Side-chain substitutions in an antibody Fv against the TxlA thioredoxin domain

The site on the thioredoxin domain of the thiol:disulfide interchange protein TxlA homolog from Synechocystis sp. posed a problem of mixed chemistry. Leucine and valine side chains on a helix lay beside loops that combined nonpolar residues with charged groups, an amide and exposed backbone. A binder had to cover the greasy surface without stripping water from polar groups and leaving them unpaired. All structures and binding outcomes described here were computed rather than measured.

Target sequence: SLEAQAQRAIPLATALDNGRPTLVEFYADWCTSCQAMAPDLAELKKNYGGSVNFAMLNVDNNKWLPEVLRYRVDGIPHFVYLDDTGTAIAESIGEQPLRVLEQNITALVA

Starting Fv: VH: EVQLVQSGAEVKKPGESLKISCKASGYLRTFPGMGWVRQMPGKGLEWMGIILHFDTEIRYSPSFQGQVTISADKSISTAYLQWSSLKASDTAMYYCARGFFNPSLLFYWGQGTLVTVSS VL: DIQMTQSPSSLSASVGDRVTITCQASQDISDYLNWYQQKPGKAPKLLIYDADSLHTGVPSRFSGSGSGTDFTLTISSLQPEDIATYYCQQAYSIDHLTFGQGTKVEIK

Co-folded model of the target and the binder:
Amino acid sequence: SLEAQAQRAIPLATALDNGRPTLVEFYADWCTSCQAMAPDLAELKKNYGGSVNFAMLNVDNNKWLPEVLRYRVDGIPHFVYLDDTGTAIAESIGEQPLRVLEQNITALVA
Amino acid sequence: EVQLVQSGAEVKKPGESLKISCKASGYLRTFPGMGWVRQMPGKGLEWMGIILHFDTEIRYSPSFQGQVTISADKSISTAYLQWSSLKASDTAMYYCARGFFNPSLLFYWGQGTLVTVSS
Amino acid sequence: DIQMTQSPSSLSASVGDRVTITCQASQDISDYLNWYQQKPGKAPKLLIYDADSLHTGVPSRFSGSGSGTDFTLTISSLQPEDIATYYCQQAYSIDHLTFGQGTKVEIK
Repeated sequence: SLEAQAQRAIPLATALDNGRPTLVEFYADWCTSCQAMAPDLAELKKNYGGSVNFAMLNVDNNKWLPEVLRYRVDGIPHFVYLDDTGTAIAESIGEQPLRVLEQNITALVA
Repeated sequence: EVQLVQSGAEVKKPGESLKISCKASGYLRTFPGMGWVRQMPGKGLEWMGIILHFDTEIRYSPSFQGQVTISADKSISTAYLQWSSLKASDTAMYYCARGFFNPSLLFYWGQGTLVTVSS
Repeated sequence: DIQMTQSPSSLSASVGDRVTITCQASQDISDYLNWYQQKPGKAPKLLIYDADSLHTGVPSRFSGSGSGTDFTLTISSLQPEDIATYYCQQAYSIDHLTFGQGTKVEIK
């Protein structure tokens, strides 16, 4: 579930410090599109979690307001792909097919 | 950038109906809701209530429950505040305000709509 | 309802003075306290969220502190453009947002 994924997600600070690329998901508990994508993200984490961090930032938590503004998040779900130095190299906006997310994730690890 | 643009000032008589509007200009893919704040002349800010689009819920402050109607038209990104029968005590400035995503943080504010109710 | 009480209700100070405004909640609201500035004839604008986080573009002379029931807004060196009424607002419960009664700040 989306809630269970968020509970287990790596803290962003830890993700940015461990030398791996990161997929950042901006979400909220009320977001039905985020809930619909949760099974696909679980599959990606299963397949790529050893090489890619999967961080989740709840937009209802005001501590993430700087990140929301930095990446111009104007709706959810919103995905930012960070390379191993923490530099954003791509984004996916709105509900996306699994193949699109996977394509960007494979580009991160290549 | 999101802007909240409210309808113009109104001068009304007691007993008349009124519906004022607040339009969000600029695009947000998600419309998390719109709150309303009253400010009577020379007084402070009073929370009136909010319409939450995500769960289609309207939540009124107890002082305003049954006194006004909050509504919205999502297709044109517009929220409304409405009275069926105005009283002189409804004379005030009315602001719409909303959060970015969190509805309890009033990040965006409209310019205000002055409503004057007098005989 | 969570009641918010501000002190003082008004104050006059000179340019350059340190100004302190307090806000007290009727129950523990953790750090879910926001501050707004309303200049004469204008809509309010956000200054500080979550007790101590300065909103982007707000001058650094503004700061917030506190948690639980007692919160403070400080202007370290008052400027003429800071003439305004300042409001605290609890964000602990989305169902029951409430504002303090406001603190009017004037220049002597």

HC and LC mark the binder's heavy and light chains, each numbered sequentially and not by an antibody convention. In the starting model, HC Phe101 of CDR-H3 lay against target Val59, Val68 and the stretch from Val73 to Ile76, with HC Phe100 on the helix. CDR-H1 met target Asp74, while LC Tyr49 and LC Asp50 met target Asn62. Each mutant was compared with the reference, the best design up to that point.

HC Phe54Ala/Phe107Ile was expected to leave affinity for the target about the same. In CDR-H2, HC Phe54 had rested on target Trp30, and alanine kept no steady contact. In CDR-H3, HC Phe107 had only grazed target Leu65 and Leu69, whereas isoleucine settled against Leu65. This mutant alone could not distinguish two neutral changes from two that cancelled. The starting design remained the reference.

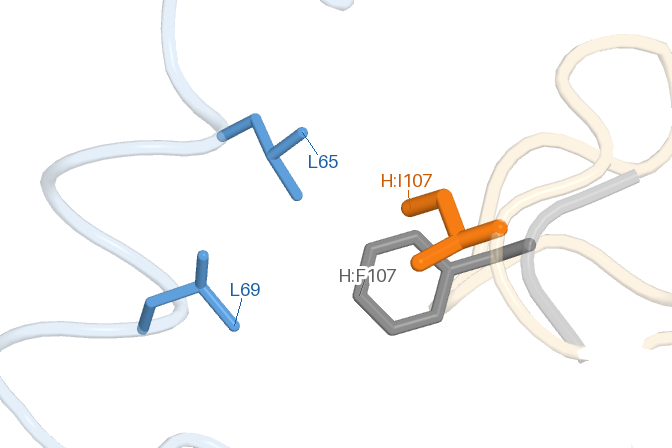
HC Phe107Ile beside target Leu65 and Leu69, with the old side chain gray, the new one orange and target residues blue. In every panel, a dashed line is a polar contact in that particular model; the text counts only contacts that most of the models share.

Binding was examined for HC Arg29Leu/LC Tyr49Phe, and the prediction was a loss relative to the reference. HC Arg29, in CDR-H1, had formed a salt bridge and a backbone hydrogen bond with target Asp74, hydrogen-bonded to the Gly75 backbone and touched Ile93. The framework residue LC Tyr49 had lain against target Asn62 and Leu65. The mutant could not be placed reliably on the target, and the missing charge, the missing hydroxyl or both may have been responsible.

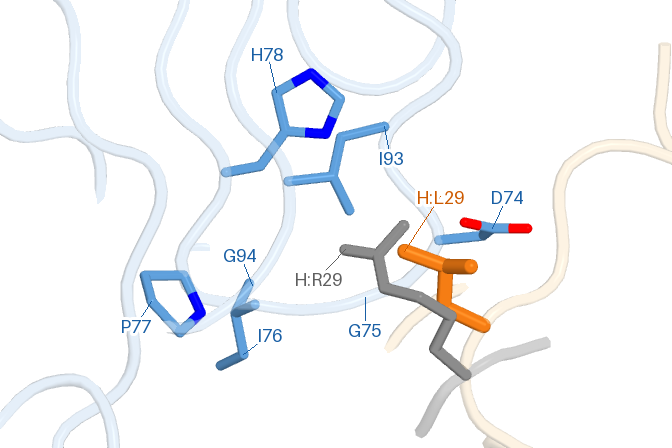
HC Arg29Leu with target Asp74, Gly75, Ile93 and their neighbours.

HC Phe107Glu/LC Tyr49Lys: a worse binder, by prediction. Both aromatic rings had been within reach of target Leu65, and no dependable binding geometry emerged without them. Burying charges beside a leucine is generally costly, which offered a plausible reason, although neither substitution was isolated.

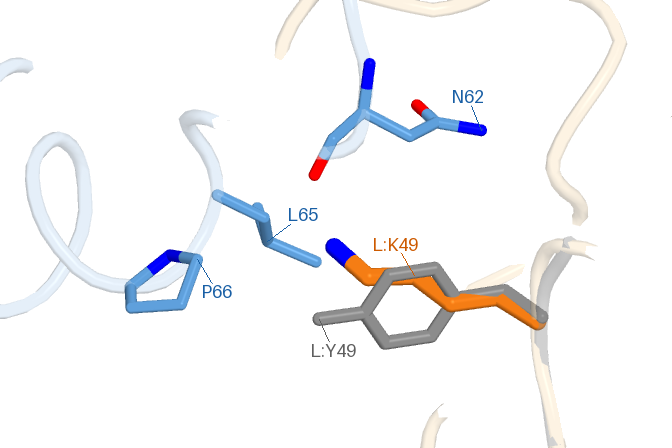
LC Tyr49Lys near target Asn62, Leu65 and Pro66, with the mutant laid onto the earlier design's pose.

LC Asp50Asn/Thr56Ser, both in CDR-L2, was expected to lower affinity. LC Asp50 had hydrogen-bonded to target Asn62, while LC Thr56 had only brushed target Leu69. The mutant complex was too uncertain for its contacts to be read. Asparagine keeps the size of aspartate but is a weaker hydrogen-bond acceptor, so it may have suited the target amide less well. A contribution from the serine could not be excluded.

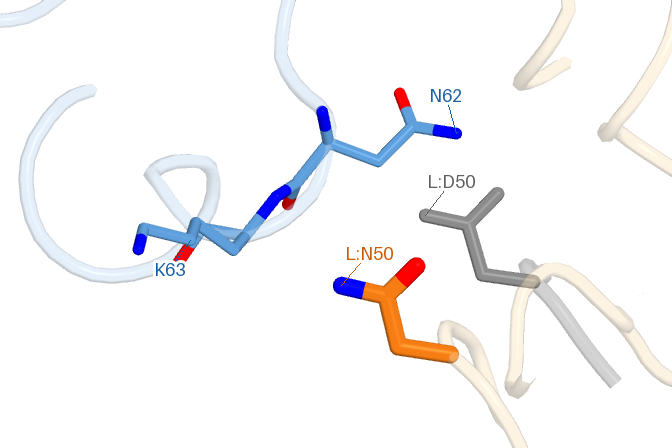
LC Asp50Asn beside target Asn62 and Lys63.

For HC Phe107Ile/LC Tyr49Lys, computed binding fell below that of the reference. The tyrosine had covered target Asn62 and Leu65, and the mutant found no convincing placement. Because the same isoleucine had been tolerated alongside HC Phe54Ala, suspicion fell on the lysine, a flexible, charged replacement for a broad, flat ring.

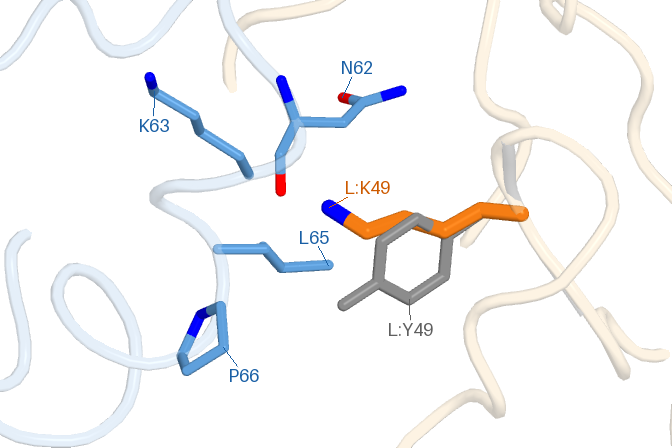
LC Tyr49Lys with target Asn62, Lys63, Leu65 and Pro66, the mutant superposed on the earlier design's pose.

HC Phe54Ala alone: no appreciable change in predicted binding. The contact with target Trp30 again disappeared, so this aromatic pairing apparently contributed little. The result also implied that HC Phe107Ile had been roughly neutral in the first mutant. The alanine was not carried forward.

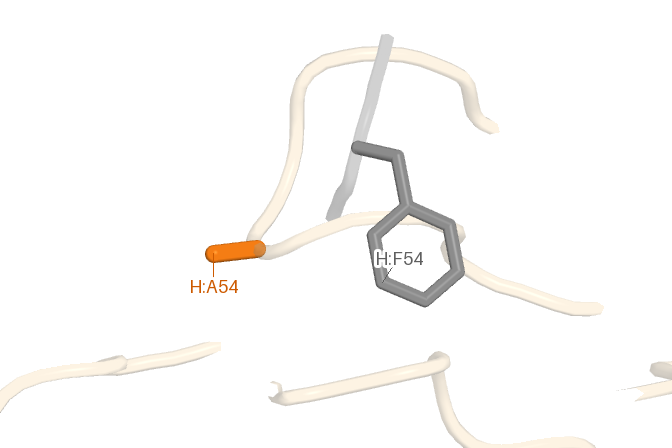
HC Phe54Ala, with the old binder laid onto the new pose and no target residue close enough to draw.

LC Tyr49His/Thr56Gly was expected to weaken binding. The tyrosine had lain on target Asn62 and Leu65 and the threonine at the edge of Leu69, but their replacements could not be located with confidence. Histidine is smaller and more polar than tyrosine and may have covered the leucine poorly, while glycine could have loosened CDR-L2.

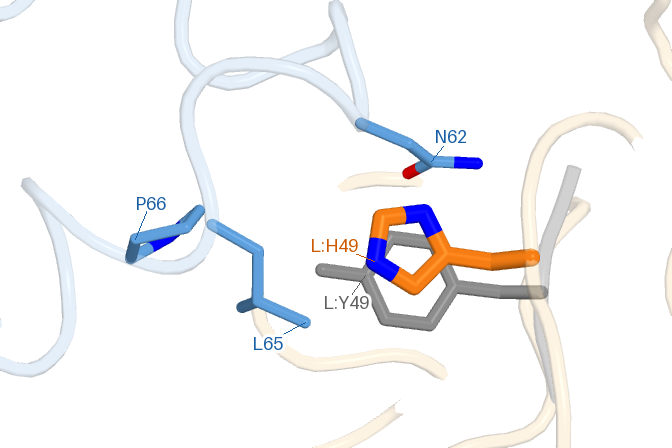
LC Tyr49His beside target Asn62, Leu65 and Pro66.

Binding was modelled for HC Phe101Tyr, and the result was a loss against the reference. The phenylalanine had nestled among target Val59, Val68, Val73 and Ile76, running alongside Asp74 and Gly75. With a single added hydroxyl, the model no longer settled on a trustworthy complex. This largely nonpolar pocket probably lacked either room or a hydrogen-bond partner for the oxygen.

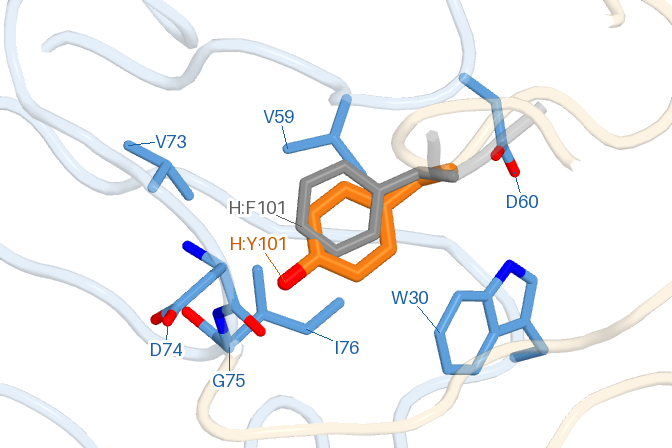
HC Phe101Tyr with target Trp30, Val59, Asp60 and Val73 through Ile76.

HC Phe100Val/LC His96Pro: a far better predicted binder. In CDR-H3, HC Phe100 had leaned on target Val68 and Leu69, whereas the valine met Leu65. LC position 96, in CDR-L3, had no steady target contact before or after. A compact, branched side chain may have fitted the helix more easily, and proline may have stiffened its loop, but the contacts did not explain so large a gain or divide the credit. Both substitutions were carried into the new reference.

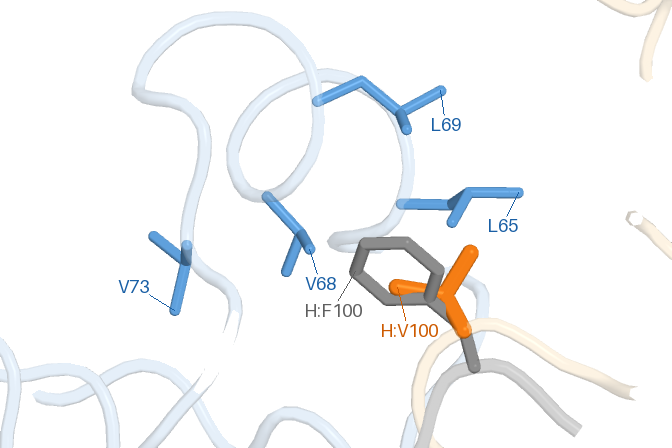
HC Phe100Val with target Leu65, Val68, Leu69 and Val73.

HC Phe101Lys was expected to lower affinity sharply. In the new reference the ring still occupied the pocket lined by target Val59, Val68, Val73 and Ile76, and the lysine mutant had no well-defined binding mode. Lysine presumably had either to bury its charge among these side chains or to leave the pocket empty.

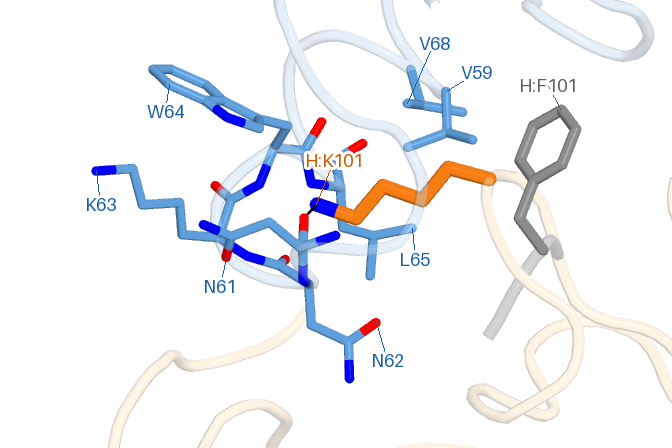
HC Phe101Lys with target Val59, Asn61 through Leu65, and Val68.

For HC Tyr27His, the binding calculation gave approximate parity with the reference. Either ring at this CDR-H1 position only skimmed target Asp74. Nearby, HC Arg29 lost its packing against target Asp74 and Ile93 without evident penalty, suggesting some slack at this edge of the interface. The tyrosine was retained.

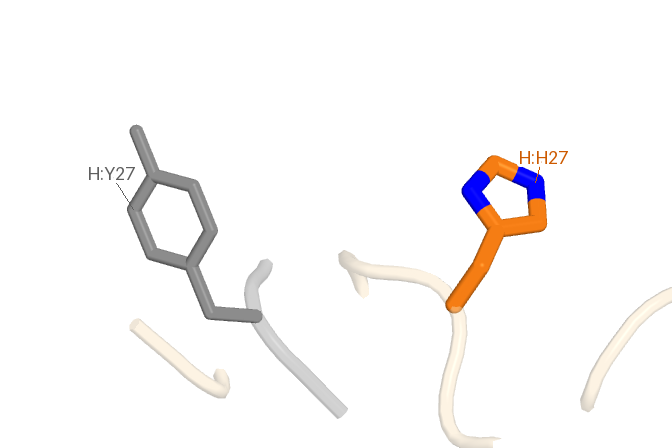
HC Tyr27His, with the old binder laid onto the new pose and no target residue near enough to show.

HC Phe107Met/LC Asp50Glu: a much worse binder in the prediction. In this reference HC Phe107 sat against target Leu65 and Leu69, and LC Asp50 still hydrogen-bonded to target Asn62. No reliable contacts could be assigned to the mutant. Both substitutions preserved general chemistry while adding flexibility, and the extra methylene of glutamate may have pushed its carboxylate past the asparagine. Their separate effects were unresolved.

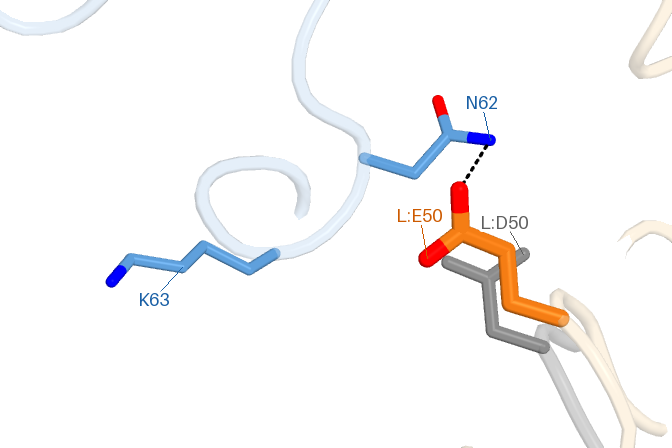
LC Asp50Glu beside target Asn62 and Lys63.

HC Phe101Gln/LC Tyr49Phe was expected to reduce affinity greatly. It replaced the ring in the target's nonpolar pocket with an amide and removed the hydroxyl from the ring on target Asn62 and Leu65, leaving the docking uncertain. The single substitutions at HC position 101 made glutamine a likely cause. LC Tyr49Phe had now appeared in two losing mutants, but never alone.

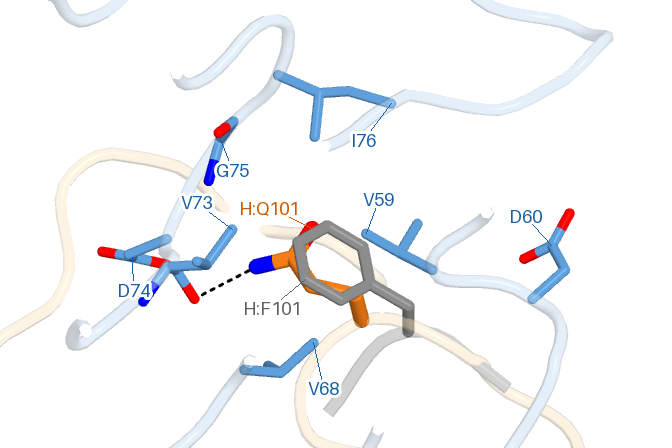
HC Phe101Gln with target Val59, Asp60, Val68 and Val73 through Ile76.

Binding was examined for HC Phe107Leu, and the computed result was a gain over the reference. The ring had spanned target Leu65 and Leu69, whereas leucine touched only Leu69, and other contacts shifted. HC Val100 moved from target Leu65 to Val68, and HC Tyr27 reached target Arg72. The HC Arg29 backbone exchanged its hydrogen bond to the target Asp74 backbone for one to the side chain, and HC Asn102 lost its bond to the target Asp60 backbone. The smaller aliphatic residue may have let the Fv seat itself more favorably. This mutant became the reference.

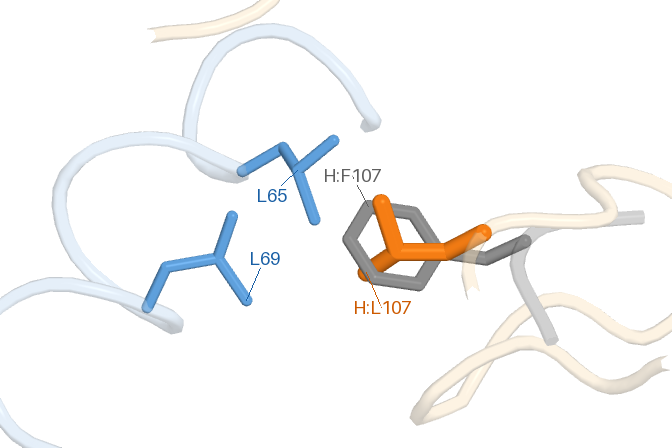
HC Phe107Leu beside target Leu65 and Leu69.

LC Ile94Ser: essentially no change in modelled binding. Neither residue at this CDR-L3 position made lasting contact with the target, which probably explained why exchanging a nonpolar side chain for a small polar one mattered so little. The isoleucine stayed.

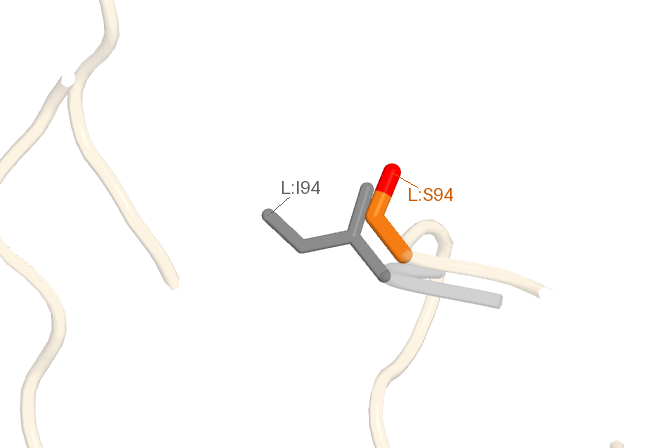
LC Ile94Ser, with no target residue close enough to draw.

HC Leu107Val/LC Tyr32Glu was expected to raise affinity. The leucine had touched target Leu69, and the shorter valine lay against Leu65 instead, keeping an aliphatic contact with the helix. LC position 32, in CDR-L1, held no steady contact as either residue. Valine offered the more direct explanation, but an indirect or electrostatic effect of the glutamate remained possible. Both were adopted into the reference.

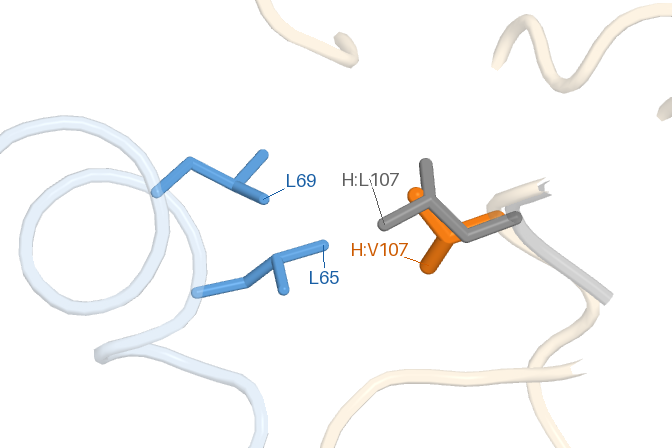
HC Leu107Val beside target Leu65 and Leu69.

For LC Asp52Ser, predicted binding was about level with the reference. This CDR-L2 position did not engage the target in either form. Elsewhere, HC Arg29 regained its packing and salt bridge with target Asp74, and the lack of benefit suggested that this ion pair added little here. The substitution was not kept.

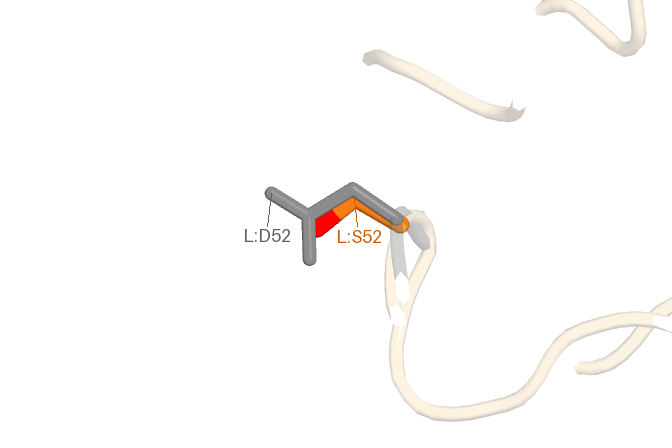
LC Asp52Ser, with no target residue within drawing distance.

HC Phe54Asp/Ser104Thr: a weaker binder, as computed. By this stage HC Phe54 had no steady target contact, nor did HC Ser104 in CDR-H3, and neither replacement gained one. The contacts therefore did not explain the loss, and the reference was unchanged.

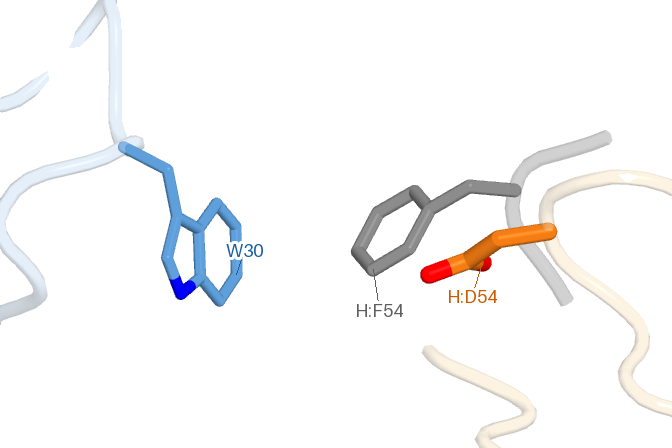
HC Phe54Asp with target Trp30.

The best design overall carried HC Phe100Val/Phe107Val and LC Tyr32Glu/His96Pro. It was predicted to bind far better than the starting Fv, and its interface was modelled with confidence.

Final Fv: VH: EVQLVQSGAEVKKPGESLKISCKASGYLRTFPGMGWVRQMPGKGLEWMGIILHFDTEIRYSPSFQGQVTISADKSISTAYLQWSSLKASDTAMYYCARGVFNPSLLVYWGQGTLVTVSS VL: DIQMTQSPSSLSASVGDRVTITCQASQDISDELNWYQQKPGKAPKLLIYDADSLHTGVPSRFSGSGSGTDFTLTISSLQPEDIATYYCQQAYSIDPLTFGQGTKVEIK

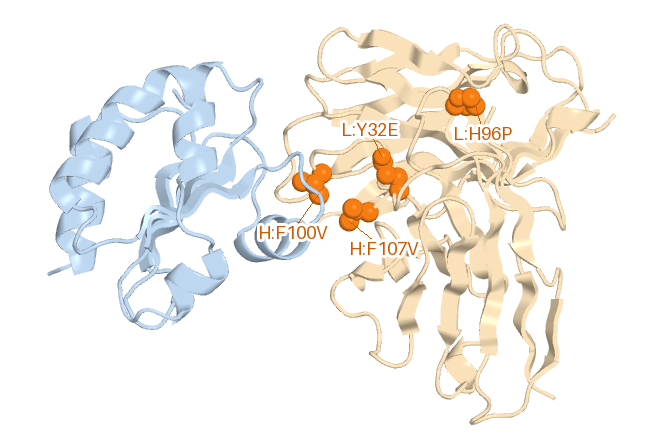
The whole final complex, with the target pale blue, the binder pale orange and the side chains that differ from the start as orange spheres.

Above all, the predictions favored phenylalanine at HC position 101, set among target Val59, Val68 and Val73 through Ile76. Along the target helix they favored compact aliphatic side chains, with HC Val100 on Val68 and HC Val107 on Leu65. Each valine arrived with a light-chain substitution that made no steady contact, so only HC Phe107Leu isolated a benefit from reducing bulk. Around target Asn62 they favored keeping the ring of LC Tyr49 and the short carboxylate of LC Asp50, although all the evidence there came from double mutants. HC Asn102 also hydrogen-bonded to that asparagine in the final model.

At target Asp74, the favored design used CDR-H1, with packing from HC Tyr27 and Leu28 and hydrogen bonds from HC Thr30 and the HC Arg29 backbone. Neither a salt bridge there nor an aromatic contact with target Trp30 appeared necessary. The predictions argued against polar or charged groups at HC position 101, even one hydroxyl, and less directly against lysine at LC position 49 and against lengthening or neutralizing LC Asp50.